# Editing a nanobody against a Devosia DUF6894 protein

The surface covered by this nanobody combined a helical face, neighbouring strands and several loops of a DUF6894 domain-containing protein from Devosia. It offered aromatic and aliphatic side chains interspersed with acidic and other polar ones.

Target sequence: MPRYFFHVRDGQYLPDLSGTLCESDEQARAQAISAASEMIVQLGARFFDLRGWQMRVEEEGGRPLFTLYFSGLIVAAE

Starting nanobody: QVQLVESGGGLVQAGGSLTLSCVASGRTDVIIGMGWFRQAPGKEREFVAAINWALDVTNYADSVKGRFTISRDDAKNTVYLQMNSLKPEETAVYYCAARTTWFGFRKPEAYAYWGQGTQVTVSS

Co-folded model of the target and the binder:
């Protein structure tokens, strides 16, 4: 099974140094969504204190797959 | 690679408090979260609490919410479990664990490194 790395940036860089075996790119996408959802829910309102949250996923050997981006914008009066 | 050492266990009366500590050493840069599990004799390890290196986000088992608090001191590579209002059924060996992946923080299988455990005994 291919190994995938799930690197997080939430105001600081949190590299995935161990990686996870997934059967396919599709499984890696599902895993990334699951992990992101869990992390964002636990952040709650603090999510808006971030200047964006991202997870960059690559296969072992460096092949990039995708990047998840989540952000919220508080609308300023003026 | 990664070594985890728990301390702070002991005997306490029901309603009492204890603070457990877990010191991580070795290749701690691979750690992205740590947690506490407990195991009573003859039972499977069960999830107690976890803290995520992403903004120190915390999670608790329903049975301990509001009574237990997990925290960390990054400068000391230490994670703490403050246990308040302890109940006799919480008598168990408490294990510190470290995970290196973002998945499954409630499952023991997601944790690559484990401490040797510290006994907590809550008397009636």
């Amino acid at each position: 099974m291919p190994r995938y790395f799930f690197h997080v940036r939430d105001g600081q860089y949190l590299p995935d140094l161990s990686g996870t075996l997934c059967e396919s790119d599709e499984q890696a996408r599902a895993q990334a969504i699951s992990a992101a959802s869990e992390m964002i829910v636990q952040l709650g309102a603090r999510f808006f204190d971030l200047r964006g949250w991202q997870m960059r996923v690559e296969e072992e050997g460096g092949r990039p797959l995708f990047t998840l981006y989540f952000s919220g914008l508080i609308v300023a009066a003026e | 690679q990664v070594q985890l050492v728990e301390s702070g266990g002991g005997l306490v009366q029901a309603g009492g408090s204890l603070t457990l500590s877990c010191v991580a050493s070795g290749r701690t840069d691979v750690i992205i979260g740590m947690g506490w599990f407990r195991q009573a004799p003859g039972k499977e390890r069960e999830f107690v609490a976890a803290i995520n290196w992403a903004l120190d986000v915390t999670n608790y088992a329903d049975s301990v919410k509001g009574r237990f608090t997990i925290s960390r001191d990054d400068a000391k590579n230490t994670v703490y479990l403050q246990m308040n209002s302890l109940k006799p059924e919480e008598t168990a060996v408490y294990y510190c664990a470290a995970r290196t992946t973002w998945f499954g923080f409630r499952k023991p299988e997601a944790y690559a490194y484990w401490g040797q455990g510290t006994q907590v005994t809550v008397s009636s």

All structures and outcomes here were computed, so they describe predicted binding rather than measurements. Residues are numbered sequentially along each chain, without an antibody numbering scheme.

At the start, the binder's CDR1 lay against target Leu17, CDR2 reached from target Asp10 to Leu43 and Leu50, and CDR3 covered target Phe6, Val8 and Ala35. Each step was made on the best design so far.

## Step 1: W53V

Binder Trp53 in CDR2, which made a backbone hydrogen bond to target Gln12, became valine. The modelled interface was essentially unchanged, and the edit was not kept. Val53 had no steady partner. Binder Ala54 gained contact with target Leu14, while some packing on target Phe6, Gln42 and Leu43 was lost. The large ring appeared dispensable in this design.

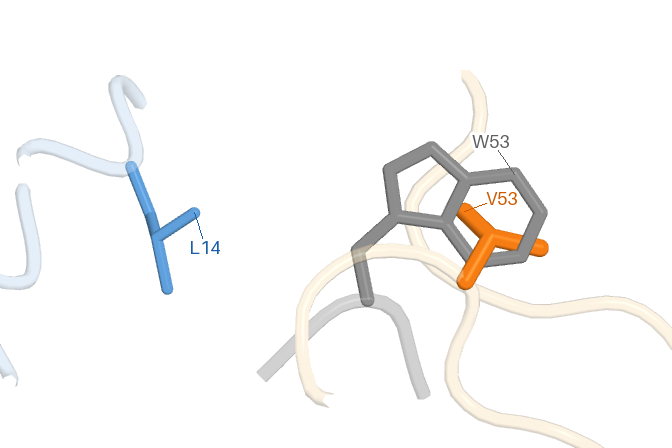
W53V beside target Leu14, with the old side chain in gray, the new one in orange and the target in blue. The close-ups each come from a single predicted structure, whose polar contacts are dashed; the text follows the consensus of the predictions, so the two can differ.

## Step 2: L55G

Binder Leu55 rested against target Asp10, Leu43 and Leu50 and made a backbone hydrogen bond to Arg46. With glycine there, the modelled interface deteriorated, and the binder could not be placed reliably. Losing the hydrophobic side chain probably removed an anchor for CDR2.

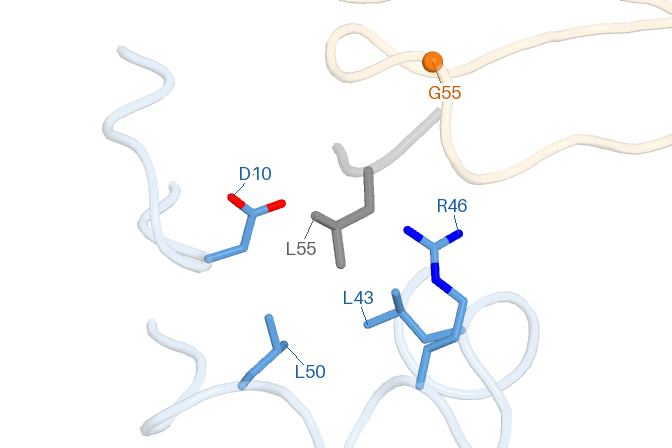
L55G laid onto the earlier design's pose, with target Asp10, Leu43, Arg46 and Leu50.

## Step 3: W53Y and F103R

Tyrosine replaced binder Trp53, the backbone partner of target Gln12. Arginine replaced binder Phe103 in CDR3, which lay against target Phe6, Thr20, Gln31 and Ala35. The modelled interface deteriorated, leaving the pose uncertain. A charge in the largely nonpolar site of Phe103 was a plausible cause, though neither edit was tested alone.

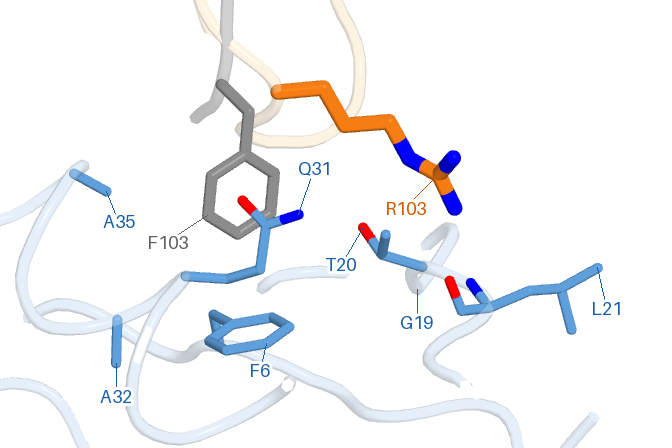
F103R superimposed on the earlier design's pose, near target Phe6, Thr20, Gln31 and Ala35.

## Step 4: V30S and N59S

Two binder residues became serine: Val30, which grazed target Leu17 and Ser18, and Asn59, which touched and hydrogen-bonded to target Gln42. The modelled interface deteriorated, and no dependable pose emerged. Serine may have been too short to reach Gln42, or CDR1 may have needed the valine for its shape.

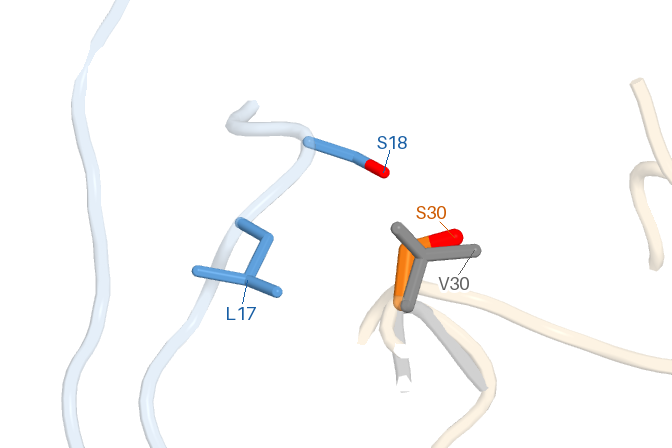
V30S beside target Leu17 and Ser18.

## Step 5: L55Y

Binder Leu55, seated against target Asp10, Leu43 and Leu50, became tyrosine. The modelled interface held level, so leucine stayed. Tyr55 hydrogen-bonded to the target's Asp10 and Trp53, packed against its Asp10, Met39 and Leu43, and kept the backbone bond to Arg46. Contact with target Leu50 disappeared, as did the packing of binder Asn59 on target Gln42. The site seemed to accept a larger side chain, with gains and losses balancing.

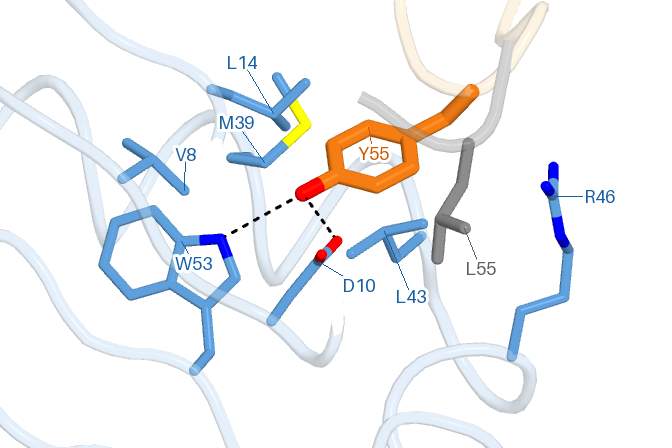
L55Y among target Asp10, Met39, Leu43, Arg46 and Trp53.

## Step 6: F103L

Leucine replaced binder Phe103, whose ring met target Phe6, Thr20, Gln31 and Ala35. The modelled interface deteriorated, and the binder's placement became unclear. Hydrophobicity alone was apparently insufficient: a smaller, branched side chain probably filled the space beside target Phe6 less well than a flat ring.

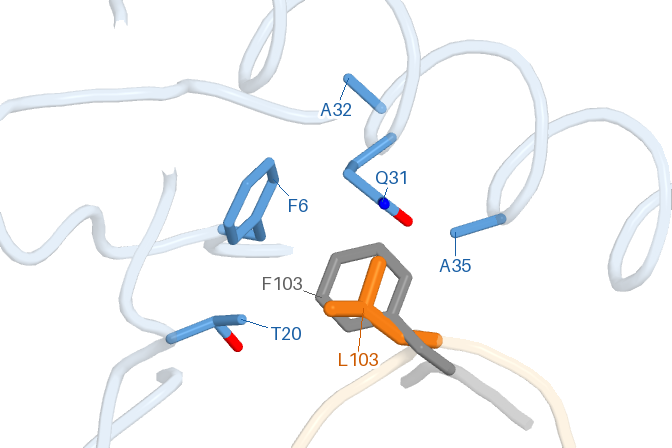
F103L among target Phe6, Thr20, Gln31, Ala32 and Ala35.

## Step 7: D29G and F103L

Binder Asp29, which leaned on target Leu17, became glycine, while leucine again replaced binder Phe103 beside target Phe6. The modelled interface deteriorated, with no trustworthy pose to inspect. F103L had done the same alone, so little could be inferred about D29G.

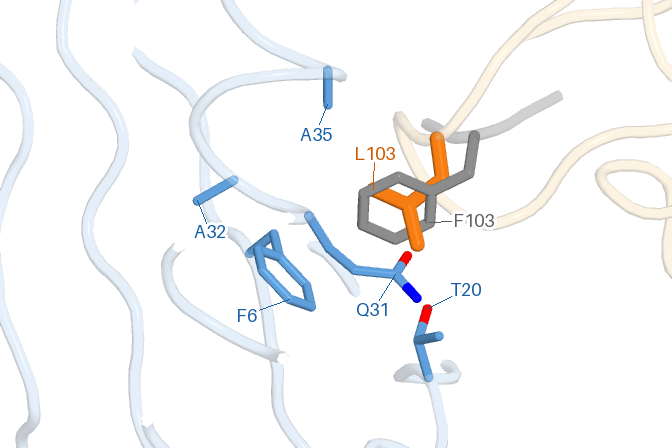
F103L in the double variant, near target Phe6, Thr20, Gln31 and Ala35.

## Step 8: F103R and F105Y

Both edits fell in the binder's CDR3, where Phe103 sat between target Phe6 and the helix, and Phe105 rested on target Glu38. Together they made the modelled interface deteriorate, and new contacts could not be assigned with confidence. Arginine may again have been a poor substitute for the ring, but a cost from Tyr105 could not be excluded.

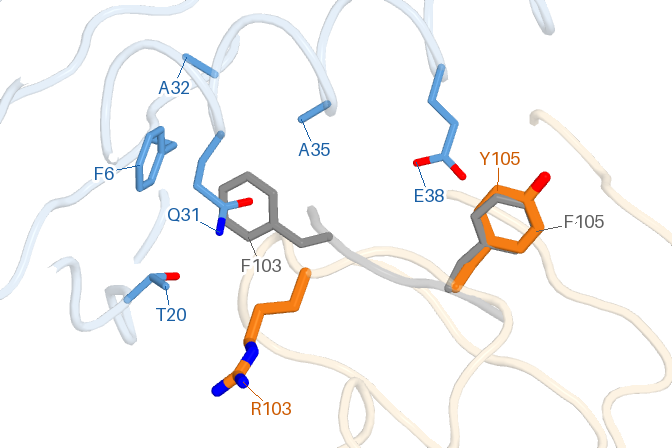
F103R and F105Y laid onto the earlier design's pose, near target Phe6, Thr20, Gln31, Ala35 and Glu38.

## Step 9: A54S

Binder Ala54 in CDR2 only brushed target Asp10, Leu14 and Met39, and serine added a hydroxyl to it. The modelled interface improved greatly, and this became the best design so far.

Ser54 hydrogen-bonded to the target's Asp10 and Trp53, and binder Leu55 gained a backbone hydrogen bond to that same aspartate. In CDR3, Trp102 traded target Met39 for Met55, and Phe103 lost contact with target Thr20. A hydroxyl can both donate to a carboxylate and accept from an indole NH, so serine probably satisfied two polar groups while adding little bulk.

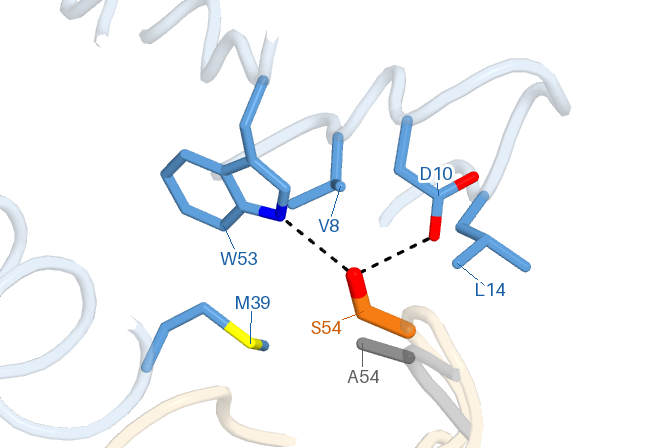
A54S among target Val8, Asp10, Leu14, Met39 and Trp53.

## Step 10: T100H

With A54S carried forward, histidine replaced binder Thr100, a CDR3 residue in faint contact with target Asp16 and Ser18. The modelled interface showed no clear change, and threonine was retained. His100 packed against target Ser18, but contact with this small polar loop residue apparently added little.

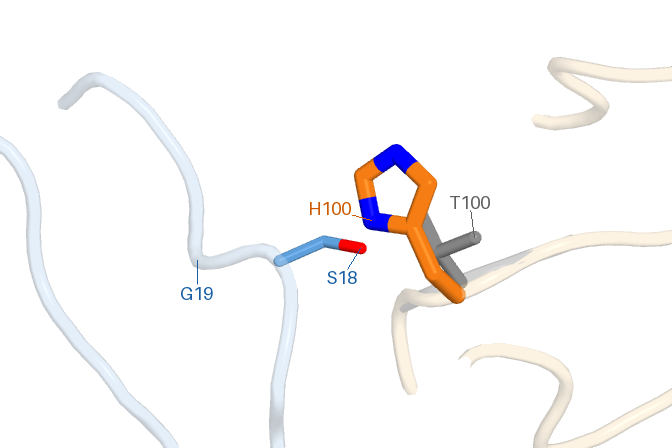
T100H beside target Ser18 and Gly19.

## Step 11: D56M and N59F

Binder Asp56 and Asn59, then only lightly touching target Arg46 and Gln42 respectively, became methionine and phenylalanine. The modelled interface deteriorated sharply, and the pose was unresolved. Both edits put hydrophobic groups opposite polar partners, and D56M also removed a negative charge near the arginine. Either could have contributed.

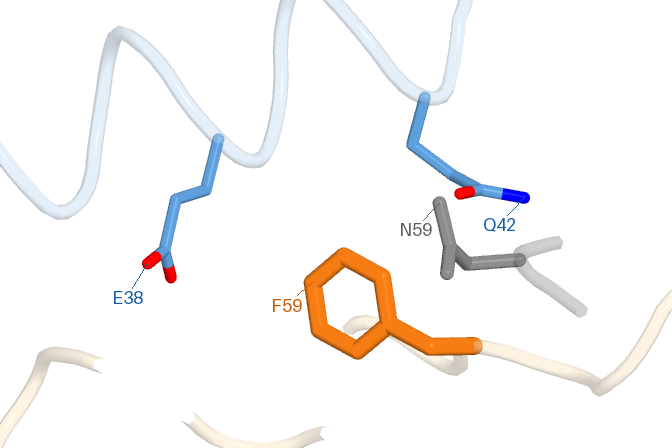
N59F beside target Glu38 and Gln42.

## Step 12: D29L

Leucine replaced binder Asp29, which lay against target Leu17. This left the modelled interface about where it was, and the edit was dropped. Leu29 only skimmed Leu17, suggesting that a hydrophobic neighbour was no guarantee of closer packing.

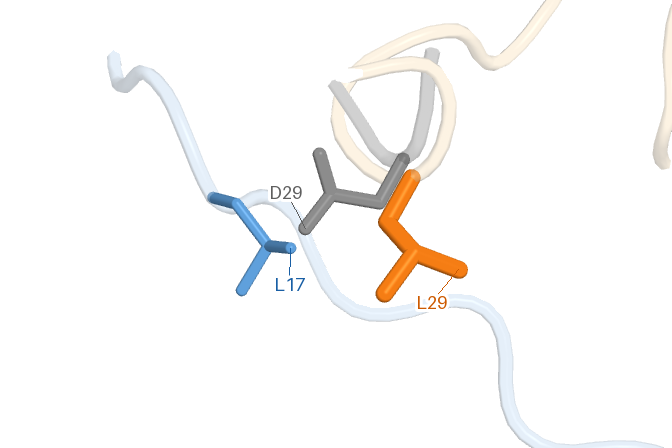
D29L beside target Leu17.

## Step 13: D29E and N52L

Binder Asp29, still against target Leu17, was lengthened to glutamate, and binder Asn52, in marginal contact with target Met39, became leucine. The modelled interface improved, and both edits joined A54S in the best design so far.

Glu29 kept the Leu17 contact, Leu52 had no consistent target partner, and binder Trp53 now packed against target Leu14. A small rearrangement of CDR2 was possible, but the edited residues' contacts did not explain the gain, and neither edit could be credited alone.

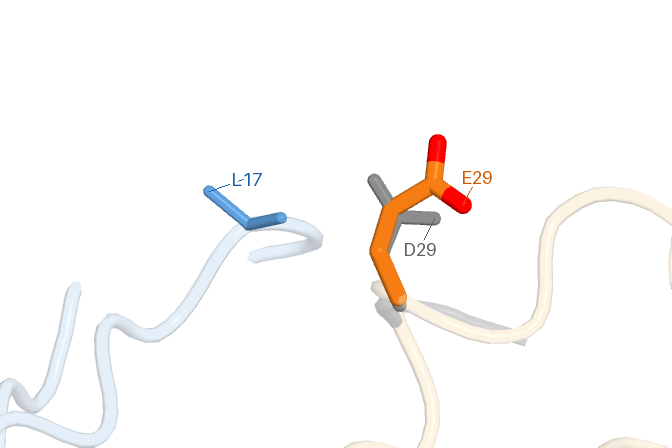
D29E beside target Leu17.

## Step 14: I32L

Binder Ile32 in CDR1, which just reached target Pro15, became its isomer leucine. The modelled interface improved, and the edit was carried forward. Leu32 made only glancing contact with target Pro15 and Asp16, but binder Leu52 and Trp102 both gained packing on target Met39. The benefit was probably indirect, with the shifted branch point letting neighbouring loops settle against the helix.

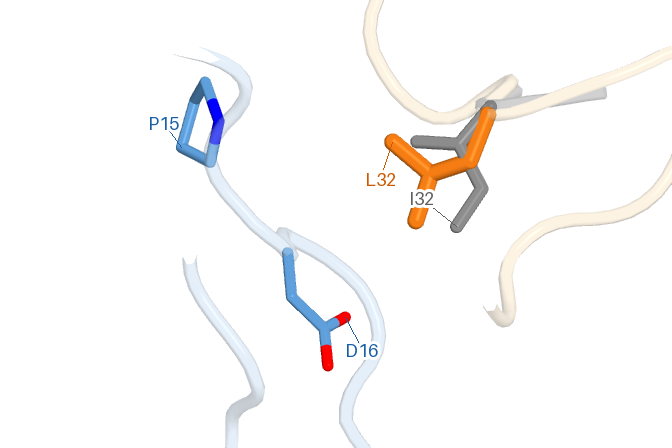
I32L beside target Pro15 and Asp16.

## Step 15: W53E

Glutamate replaced binder Trp53, by now resting on target Leu14. The modelled interface deteriorated, so tryptophan stayed. Glu53 still contacted Leu14, and binder Leu32 gained packing on target Asp16, so no lost partner accounted for the result. Because valine had been tolerated earlier, the likelier problem was a negative charge against leucine, on a target loop that already carried aspartates.

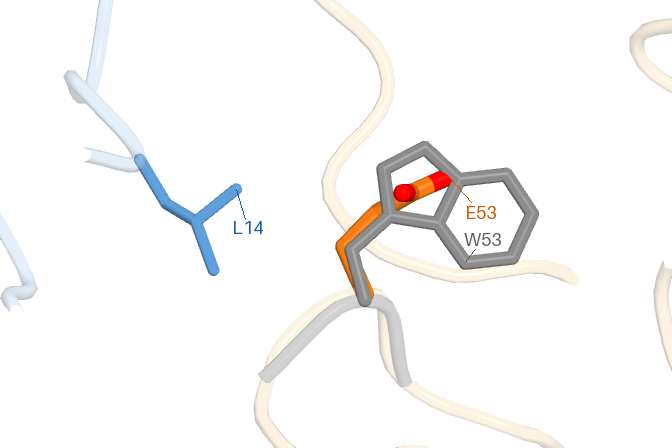
W53E beside target Leu14.

## Step 16: L55G

Glycine was tried at binder Leu55 in the updated design, where the leucine touched the target's Asp10, Leu43, Leu50 and Trp53. The modelled interface deteriorated. Gly55 preserved the backbone hydrogen bonds to target Asp10 and Arg46 but lost all the packing. This suggested that the side chain mattered in its own right, consistent with bulky tyrosine having been tolerated.

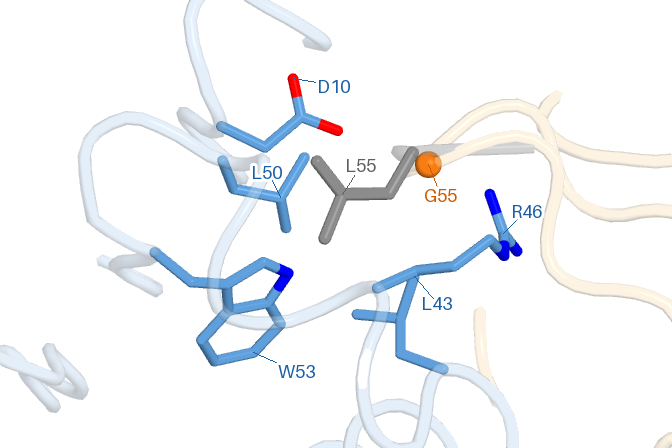
L55G among target Asp10, Leu43, Arg46, Leu50 and Trp53.

## Step 17: W53E and F103Y

Binder Trp53, on target Leu14, became glutamate, and binder Phe103, then touching target Phe6, Thr20, Gln31 and Ala35, became tyrosine. With this pair, the modelled interface deteriorated.

Glu53 stayed on Leu14. Tyr103 hydrogen-bonded to target Gln31 and kept its helix contacts but lost Phe6 and Thr20. Binder Trp102 also lost packing on target Phe6, while binder Thr100 gained it on target Ser18. The hydroxyl may have shifted CDR3, but W53E was unfavourable alone, so the effect of tyrosine remained uncertain.

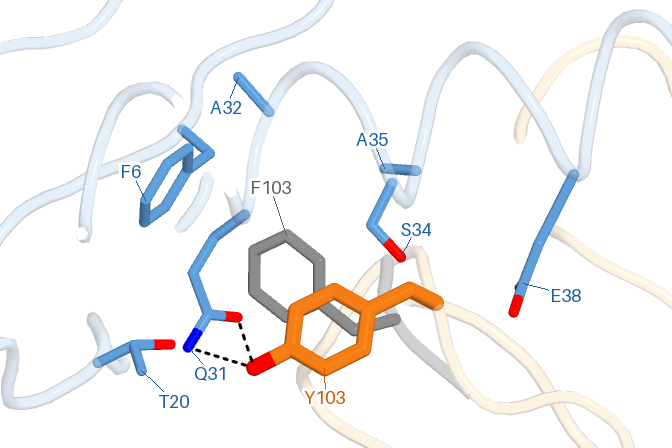
F103Y near target Phe6, Thr20, Gln31 and Ala35.

## The final design

The best design overall came from step 14 and carried D29E, I32L, N52L and A54S. Its modelled interface was greatly improved over the start and was predicted with confidence.

Final nanobody: QVQLVESGGGLVQAGGSLTLSCVASGRTEVILGMGWFRQAPGKEREFVAAILWSLDVTNYADSVKGRFTISRDDAKNTVYLQMNSLKPEETAVYYCAARTTWFGFRKPEAYAYWGQGTQVTVSS

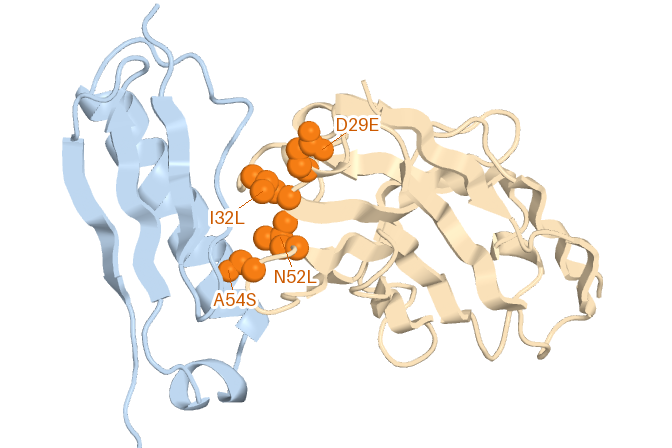
The whole final complex, with the target in pale blue, the binder in pale orange and the side chains that differ from the start as orange spheres.

## What this target wants from a binder

In CDR2, the predictions favoured a small hydrogen-bonding residue next to a bulky hydrophobic one. Binder Ser54, bonded to the target's Asp10 and Trp53, gave the largest gain. Binder Leu55 covered target Leu43 and Leu50 while making backbone bonds to Asp10 and Arg46, and tyrosine there was tolerated without benefit.

In CDR3, the favoured design relied on aromatic rings. Binder Phe103 spanned target Phe6, Thr20, Gln31 and Ala35, and binder Phe105 lay on target Glu38. Binder Trp102 hydrogen-bonded to the backbone of target Phe6 and packed among Phe6, Val8, Leu14, Met39 and Met55, although its importance was never tested by an edit.

Around these anchors, the predictions favoured binder Leu32 and the pairing of Glu29 with Leu52, while D29L and T100H made little difference. They argued against glycine at binder position 55, glutamate at 53 and leucine at 103. With less certainty, because the edits came in pairs, they also favoured keeping arginine out of position 103 and retaining polar Asp56 and Asn59 opposite target Arg46 and Gln42.